# Minibinder design review: a helix and strand site on a SIMPL domain

A histidine, set just after two arginines on a β-strand, marks this site on the SIMPL domain-containing protein from Niveibacterium. Beside the strand lies a helix bearing both charged and hydrophobic side chains.

Target sequence: MKPLQSLLIAAACVAAPAWGQTAAPAAPSVPTIDLSVESSRAATNDLQRAVVYVEASDANLNALTNRVNQTINRGLATAKSATAVKVRSGNSSTWPNYVRNSQKIESWRMRSELLLESRDSAALSELLGKLQGDFALGQISFAPSVETRRKAEDEAIVDALAAFKARAELAANALGRKYRIRHVAINTNQSFRPMPMPAARAAVMSAASDSGAPAMEAGETQLNVIATGTIELQ

The starting design was an 85-residue minibinder: MKTKEELIEEFLKKNNFSPKMEEQIRKVFKEYVEDDPERVESFFKIIKIFKDLFPDSDDDEEYLILYRKDGKFYIFRDDPPEEEN

In silico complex, binder last:
Amino acid sequence: MKPLQSLLIAAACVAAPAWGQTAAPAAPSVPTIDLSVESSRAATNDLQRAVVYVEASDANLNALTNRVNQTINRGLATAKSATAVKVRSGNSSTWPNYVRNSQKIESWRMRSELLLESRDSAALSELLGKLQGDFALGQISFAPSVETRRKAEDEAIVDALAAFKARAELAANALGRKYRIRHVAINTNQSFRPMPMPAARAAVMSAASDSGAPAMEAGETQLNVIATGTIELQ
Amino acid sequence: MKTKEELIEEFLKKNNFSPKMEEQIRKVFKEYVEDDPERVESFFKIIKIFKDLFPDSDDDEEYLILYRKDGKFYIFRDDPPEEEN
Repeated sequence: MKPLQSLLIAAACVAAPAWGQTAAPAAPSVPTIDLSVESSRAATNDLQRAVVYVEASDANLNALTNRVNQTINRGLATAKSATAVKVRSGNSSTWPNYVRNSQKIESWRMRSELLLESRDSAALSELLGKLQGDFALGQISFAPSVETRRKAEDEAIVDALAAFKARAELAANALGRKYRIRHVAINTNQSFRPMPMPAARAAVMSAASDSGAPAMEAGETQLNVIATGTIELQ
Repeated sequence: MKTKEELIEEFLKKNNFSPKMEEQIRKVFKEYVEDDPERVESFFKIIKIFKDLFPDSDDDEEYLILYRKDGKFYIFRDDPPEEEN
């Protein structure tokens, strides 16, 4: 009696259905080339930014907070008279100082900032001079204004599109083919971070608080644009 | 001072775009381009370069320039990307 013979025959028959799969041929596609180009434009750093701060300590937290807030309010009032300078409140932090080798709080420390920005370096320097009595200068930096950044970005976009076209023509001509663009995507690179300036150098600029002092040239920011896309060969 | 719409119509009048391309340009500028003359003029330059990248073939090819408010934009020959909404 040979029942396993029937099962082996059935297993052999299963092989045909399990292996009867054929992939349909892919439809012919038009040949394509993926391209990526980069362009950049320099934007002049024509916007100045400054951080000024007040820092104080007191054993009494309420007295500390009131004193620092009053100083900030005086700074805001003073800065409003400088219409060429935008001012706003910045970070404010409060932390304890502990008695040595103890969890007992000896005193409190508080730091509060004002953020200043202007395209008019003389106006900013004058305001920094007026704030010197109540505030220390923390940082000064330079960046492109919104208008200058926009102009440089637009020029970089134009350059990137021209470069993409030139690259596409080069590739298609090397293959003896015509081409057309399938798509292009344009991404801007925001390499805009202002250069930090040491406080000592900023203090020199503040000490030279003469109205009409020339703007300090702070260099340029590179604005990068990347064009990526696909062309079809004709 | 000219409005955005007046600037667009002057641009279209100076250039020989197809009626479909003119309709697309009006739609893109209405929906995606800021009402800022300097920005509008920058986009006119970009459209001219894009037109040169897609030389007029005979007819019904559509070009679409889609500008996102965050400073990115896309150029398509056929259809816009669906992710923009």

Every structure and outcome here was computed, with a prediction rather than an experiment deciding each comparison. Each variant was made from the best design so far, called the template, and judged against it. Target residues are marked as such, and all others belong to the binder.

## The binder's second strand, third helix and nearby loops

The first variant was E34->V/I46->L/R77->M, in a loop, the third helix and the second strand respectively. The starting design could not be placed reliably on the target, so the old residues had no assignable partners. Per the model, the combination probably lowered affinity. It removed two charges, but with the variant's placement also uncertain, no contact explained the loss.

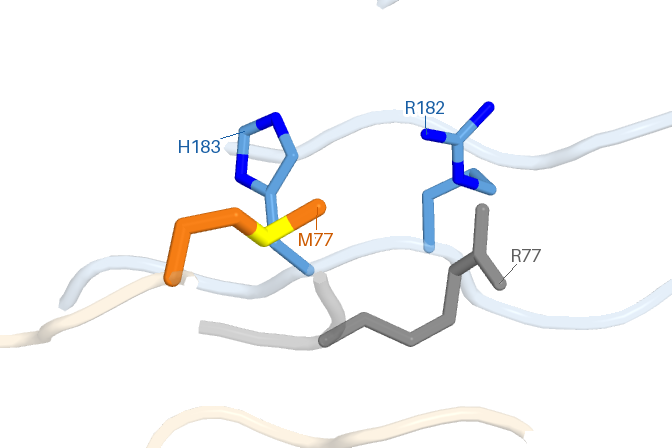
R77->M near target R182 and H183, with the old binder laid onto the new pose, the old side chain gray, the new one orange and target residues blue. Only one of the repeated predictions is pictured each time, with dashes for its possible hydrogen bonds; some don't hold up in repeat predictions, and the text doesn't count them.

I75->M exchanged a branched strand residue, with no known partner, for a more flexible one. The variant was predicted to bind about as strongly as the template. Its position on the target stayed unresolved, and the replacement was not kept.

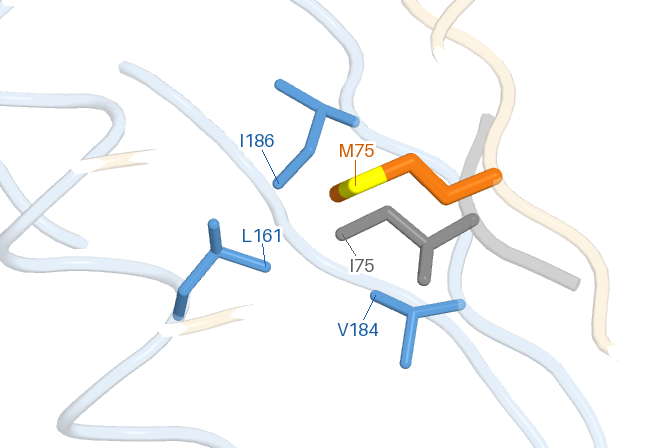
I75->M with target L161, V184 and I186.

L53->S/I75->L made a third-helix residue small and polar and shifted the branch point of the same strand residue, again with no contacts to go on. The pair likely disfavored complex formation in the model. No dependable pose emerged to show which replacement was responsible.

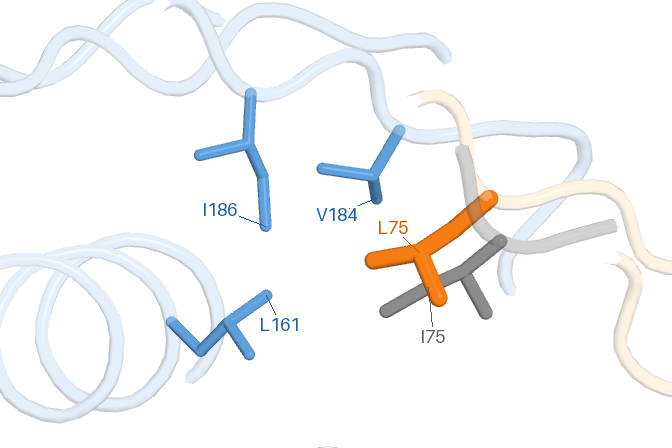
I75->L with target L161, V184 and I186.

D36->E lengthened an acidic loop residue that had no established partner. With it in place, the binder plausibly bound the same, as computed. The complex remained undefined, and D36 was retained.

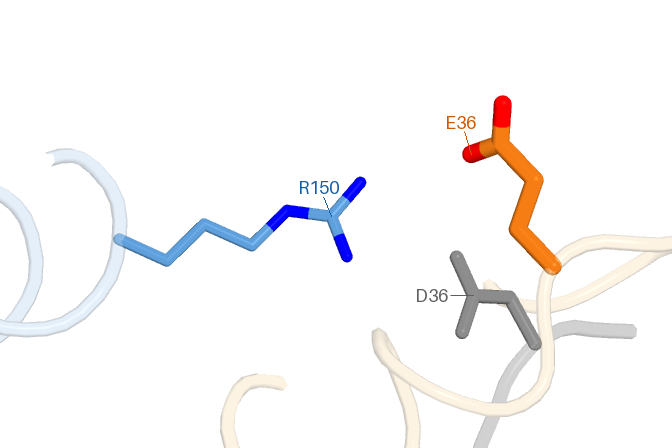
D36->E near target R150, with the old binder laid onto the new pose.

K72->E/F73->L reversed a charge and removed an aromatic ring on the still unplaced second strand. This was predicted to be a roughly affinity-neutral change. Since neither design docked convincingly, the tie said little about what these positions would tolerate in a formed interface.

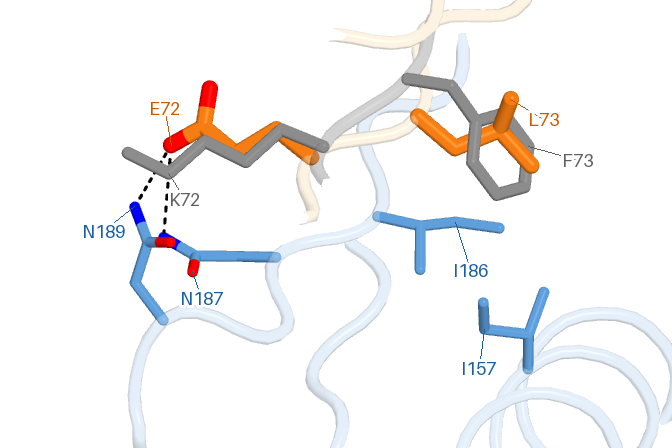
K72->E/F73->L with target I157, I186, N187 and N189.

E34->D/F54->Y/I75->V shortened a loop acid, added a hydroxyl to a loop aromatic and trimmed the strand isoleucine, none of which had defined contacts. Predicted affinity probably fell. No reliable geometry accounted for this, and the starting design remained the template.

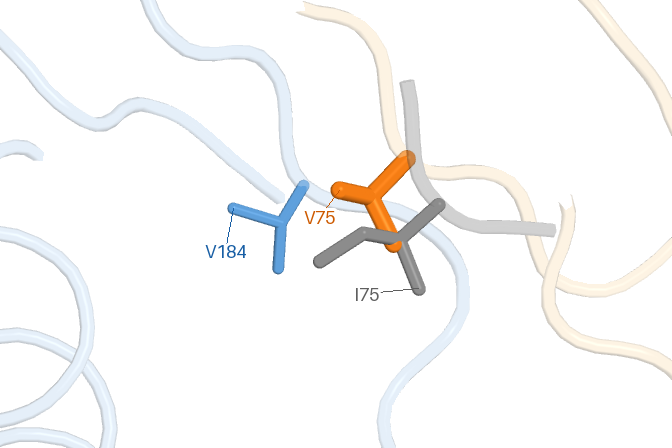
I75->V near target V184, with the old binder laid onto the new pose.

E38->N replaced a third-helix acid, whose surroundings on the target were unknown, with a shorter neutral amide. The variant was predicted to bind more strongly than the template and took its place. The binder now had a defined pose, although N38 made no consistent contact with the target. The benefit may have been indirect, perhaps from less negative charge on a helix that approached target E153 and D154.

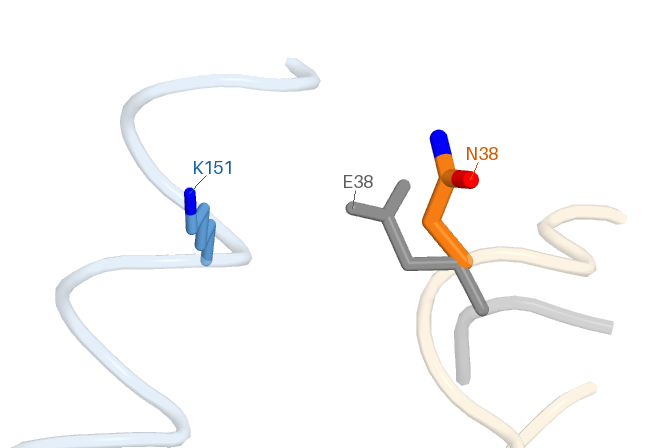
E38->N with target K151.

## The hydrophobic center and the paired strands

F50->Y/F54->W/F76->Y altered three phenylalanines. F50 had rested on target L161, F54 on target I181 and V184, and F76 on target H183. In the model, the set likely disfavored complex formation by a wide margin, and the defined pose was lost. Added bulk and polar groups may have fitted poorly against the aliphatic surface, though no one replacement could be blamed.

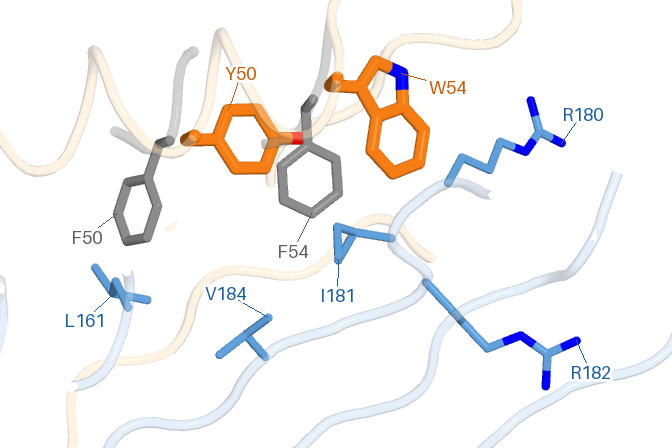
F50->Y/F54->W with target L161, R180, I181, R182 and V184.

K72->N/F76->R changed two second-strand residues, of which K72 had touched target N187 and F76 target H183. With both in place, the binder plausibly bound far better in the prediction, and this became the template. N72 lay against target I186 and N187 and hydrogen-bonded to the backbone of target T188, while R76 kept the contact with target H183. Elsewhere, R39 gained a salt bridge to target E153. The short amide may have secured the end of the strand pairing, but its contribution was not separated from the arginine's.

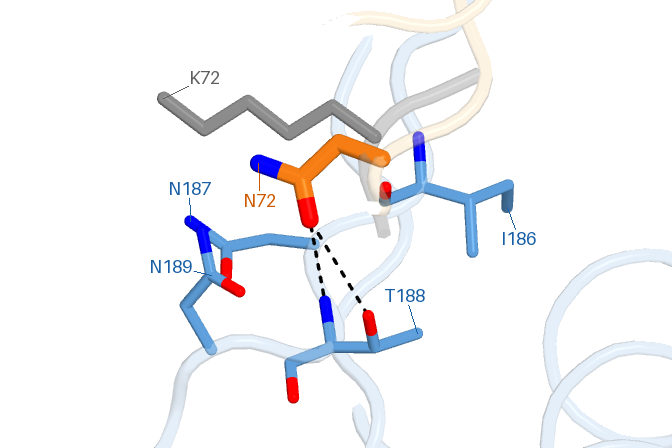
K72->N with target I186, N187, T188 and N189.

I46->M/N72->D/R76->L revisited those two strand contacts and also changed I46, which had leaned on target I157. This was computed to be a strongly affinity-reducing change, leaving no trustworthy pose. Unlike asparagine, a charged aspartate side chain cannot donate a hydrogen bond, which might have mattered near target T188. Either of the other replacements could also have caused the loss.

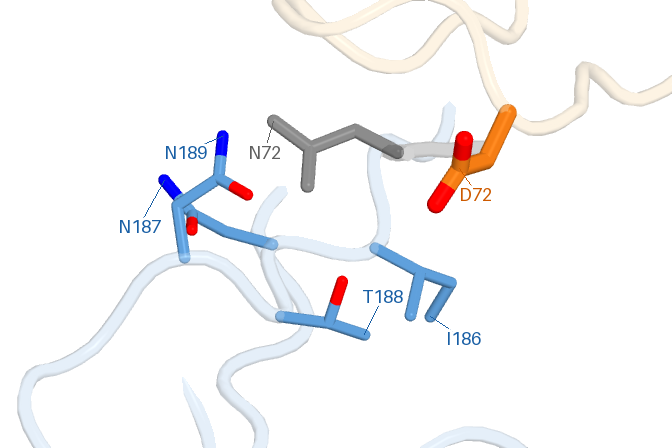
N72->D near target I186, N187, T188 and N189, with the variant laid onto the earlier design's pose.

## The charged flanks

R39->K/E62->D/I75->H spanned the interface. R39 had formed salt bridges with target E153 and D154 while lying against the like-charged target R150. E62 had paired with target R180, and I75 had shared a backbone hydrogen bond with target V184. Per the model, affinity probably dropped sharply, and the binder could no longer be placed with confidence. Both charges were preserved, so altered reach or a polar ring in the strand may have been responsible.

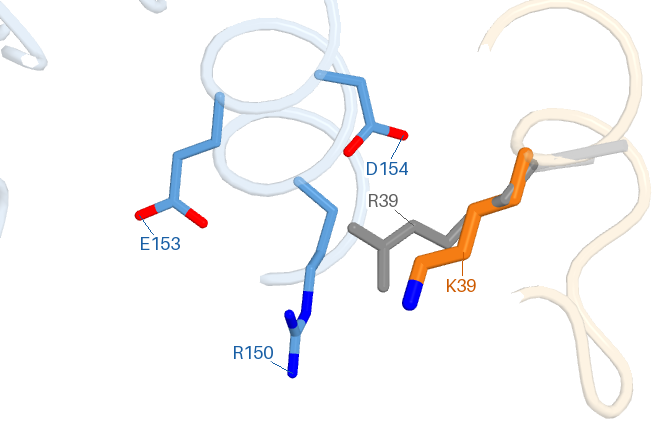
R39->K with target R150, E153 and D154.

D36->N neutralized the loop residue that had formed a salt bridge with target R150, while nearly preserving its shape. The variant was predicted to bind much less strongly than the template. N36 still touched target R150, but the bridge was gone, as were those from R39 to target E153 and D154 and from E62 to target R180. The negative charge appeared to help seat the whole binder. The earlier tie with glutamate was compatible with this, though it preceded any defined pose.

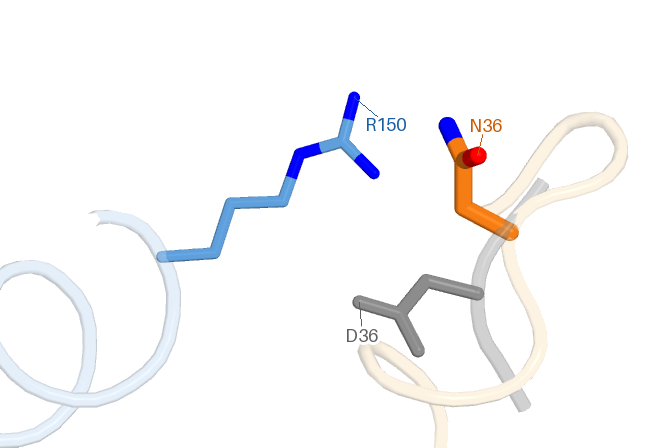
D36->N with target R150.

E62->R reversed the charge of the loop residue paired with target R180. It likely disfavored the modelled complex, and heavily. R62 found no lasting partner on the target, which suggested that an attraction had been lost and that the two arginines kept apart.

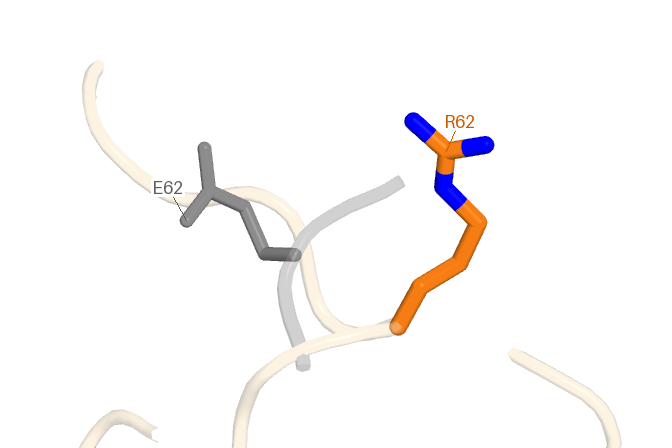
E62->R, with the old binder laid onto the new pose and no target residue close enough to draw.

## Aromatic residues facing the target's helix and strand

In F50->Y/F73->I/Y74->F, the old F50 had touched target L161 and Y74 target A185. F73 had reached both target I157 and I186, with a backbone hydrogen bond to the latter. With these replacements, the binder plausibly bound far worse, as computed, and its placement became uncertain. Both variants containing Y50 had now fared badly, hinting that a hydroxyl was unwelcome near target L161, but neither tested it alone.

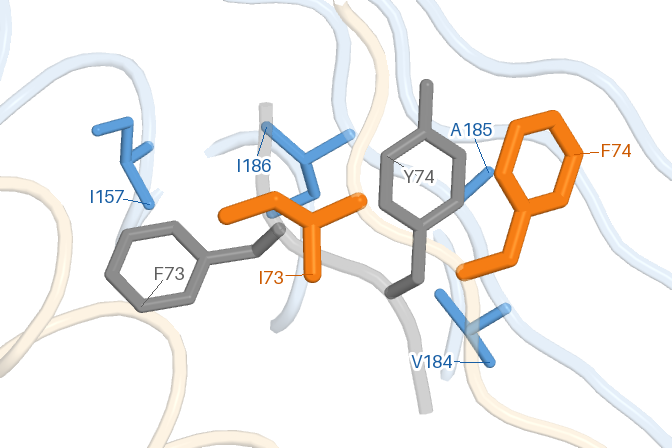
F73->I/Y74->F with target I157, V184, A185 and I186.

F50->L/F73->I put smaller aliphatic side chains in place of the rings on target L161 and on target I157 and I186. The predicted result was a large reduction in affinity. L50 still met target L161, and I73 kept its packing and backbone bond with target I186, but it did not reach target I157. The bridge from E62 to target R180 also disappeared. The F73 ring may have been needed to span the target's helix and strand, although L50 could have shared the blame. The earlier tie involving L73 had come before a pose was established.

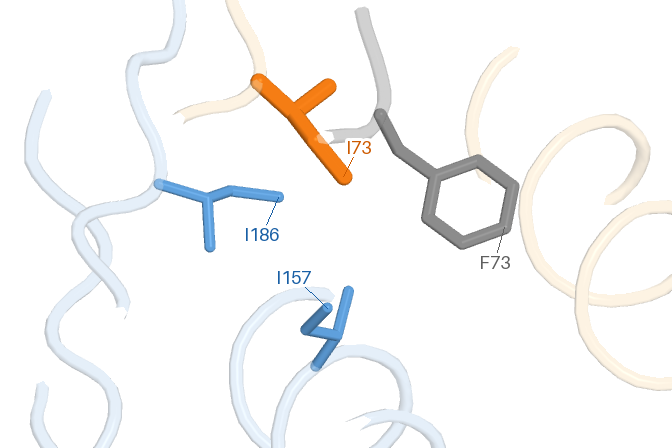
F73->I with target I157 and I186.

## The binder's helices and the end of its second strand

I25->V removed a methyl group from a second-helix residue with no regular target contact. Per the model, it probably did not alter affinity. V25 likewise stayed out of the interface, a likely reason for the tie, and I25 was retained.

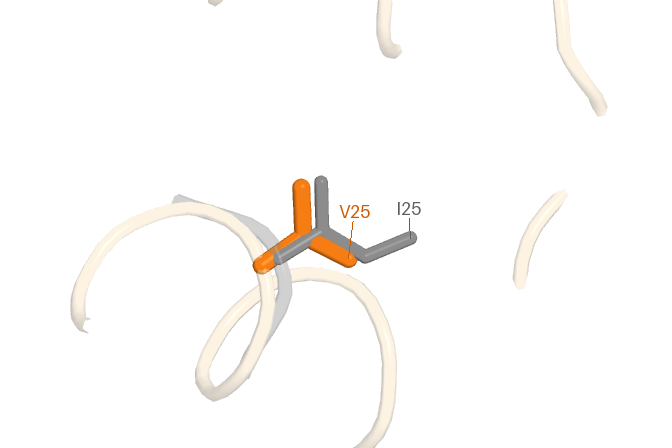
I25->V, with no target residue close enough to draw.

R77->E reversed a charge beside two target arginines. R77 had lain against target R180 and R182 despite their like charge, hydrogen-bonded to the backbone of target I181, and paired backbone to backbone with target R182. The variant was predicted to bind far less strongly than the template.

E77 formed salt bridges with both arginines, and F50 gained a contact with target I186. However, the packing and hydrogen bonds of R77 were lost, and the new acid sat near target E232. The bridges from R39 to target E153 and from E62 to target R180 also broke. The arginine's hold on the target backbone seemed to be worth more than simple charge matching.

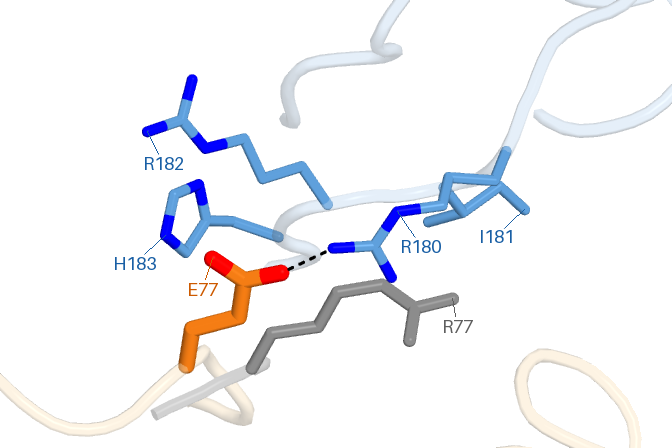
R77->E with target R180, I181, R182 and H183.

K20->N/I49->A/N85->Q changed the second helix, third helix and C-terminus. Only I49 had consistently touched the target, at target V158 and L161. The set likely favored complex formation in the model and was carried forward. A49 kept only the contact with target L161, while I46 gained one with target D154 and L53 one with target L161. N20 and Q85 had no persistent partners. A smaller residue at position 49 may have let the helix settle closer, though that replacement was not isolated.

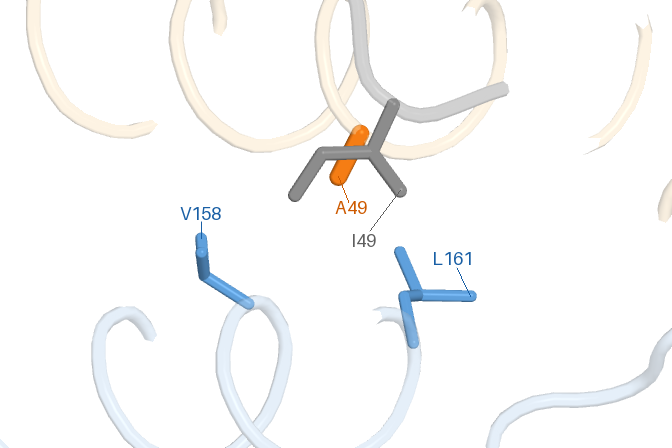
I49->A with target V158 and L161.

## The whole interface

The best design carried K20->N/E38->N/I49->A/K72->N/F76->R/N85->Q. It was predicted to bind far better than the starting design, with a confidently modelled interface.

Final sequence: MKTKEELIEEFLKKNNFSPNMEEQIRKVFKEYVEDDPNRVESFFKIIKAFKDLFPDSDDDEEYLILYRKDGNFYIRRDDPPEEEQ

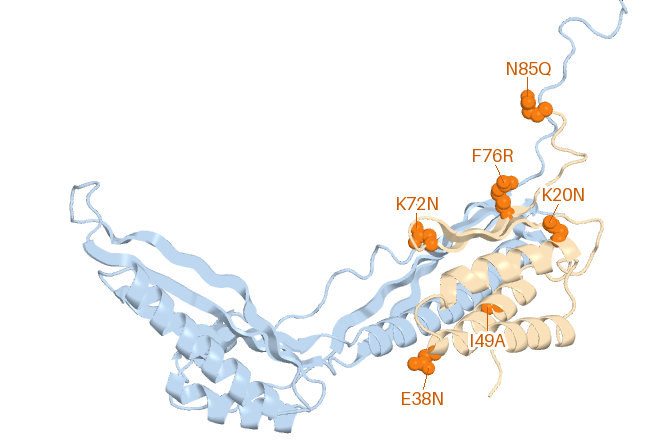
The final complex, with the target pale blue, the binder pale orange and side chains that differ from the start shown as orange spheres.

The predictions favored a binder strand paired with the target's strand, through backbone hydrogen bonds from F73, I75 and R77 to target I186, V184 and R182 respectively. Asparagine at 72, bonding to the backbone of target T188, and arginine at 76, over target H183, were favored as a pair. At 77, arginine was strongly preferred to glutamate despite its basic neighbors.

In the center, the predictions favored hydrophobic cover, with F73 across target I157 and I186, I46 on target I157, F50 and L53 on target L161, and F54 on target I181 and V184. A small residue at 49 suited this arrangement. On the flanks, they favored acids at 36 and 62, facing target R150 and R180, each supported by a single replacement. In the final model, D35 also paired with target R150, while R39 formed a salt bridge and Y32 a hydrogen bond with target D154.

The changes to avoid, on these predictions, were neutralizing D36, reversing the charge of E62 or R77, and enlarging, hydroxylating or shrinking the central phenylalanines, although the evidence on those rings came only from combined replacements.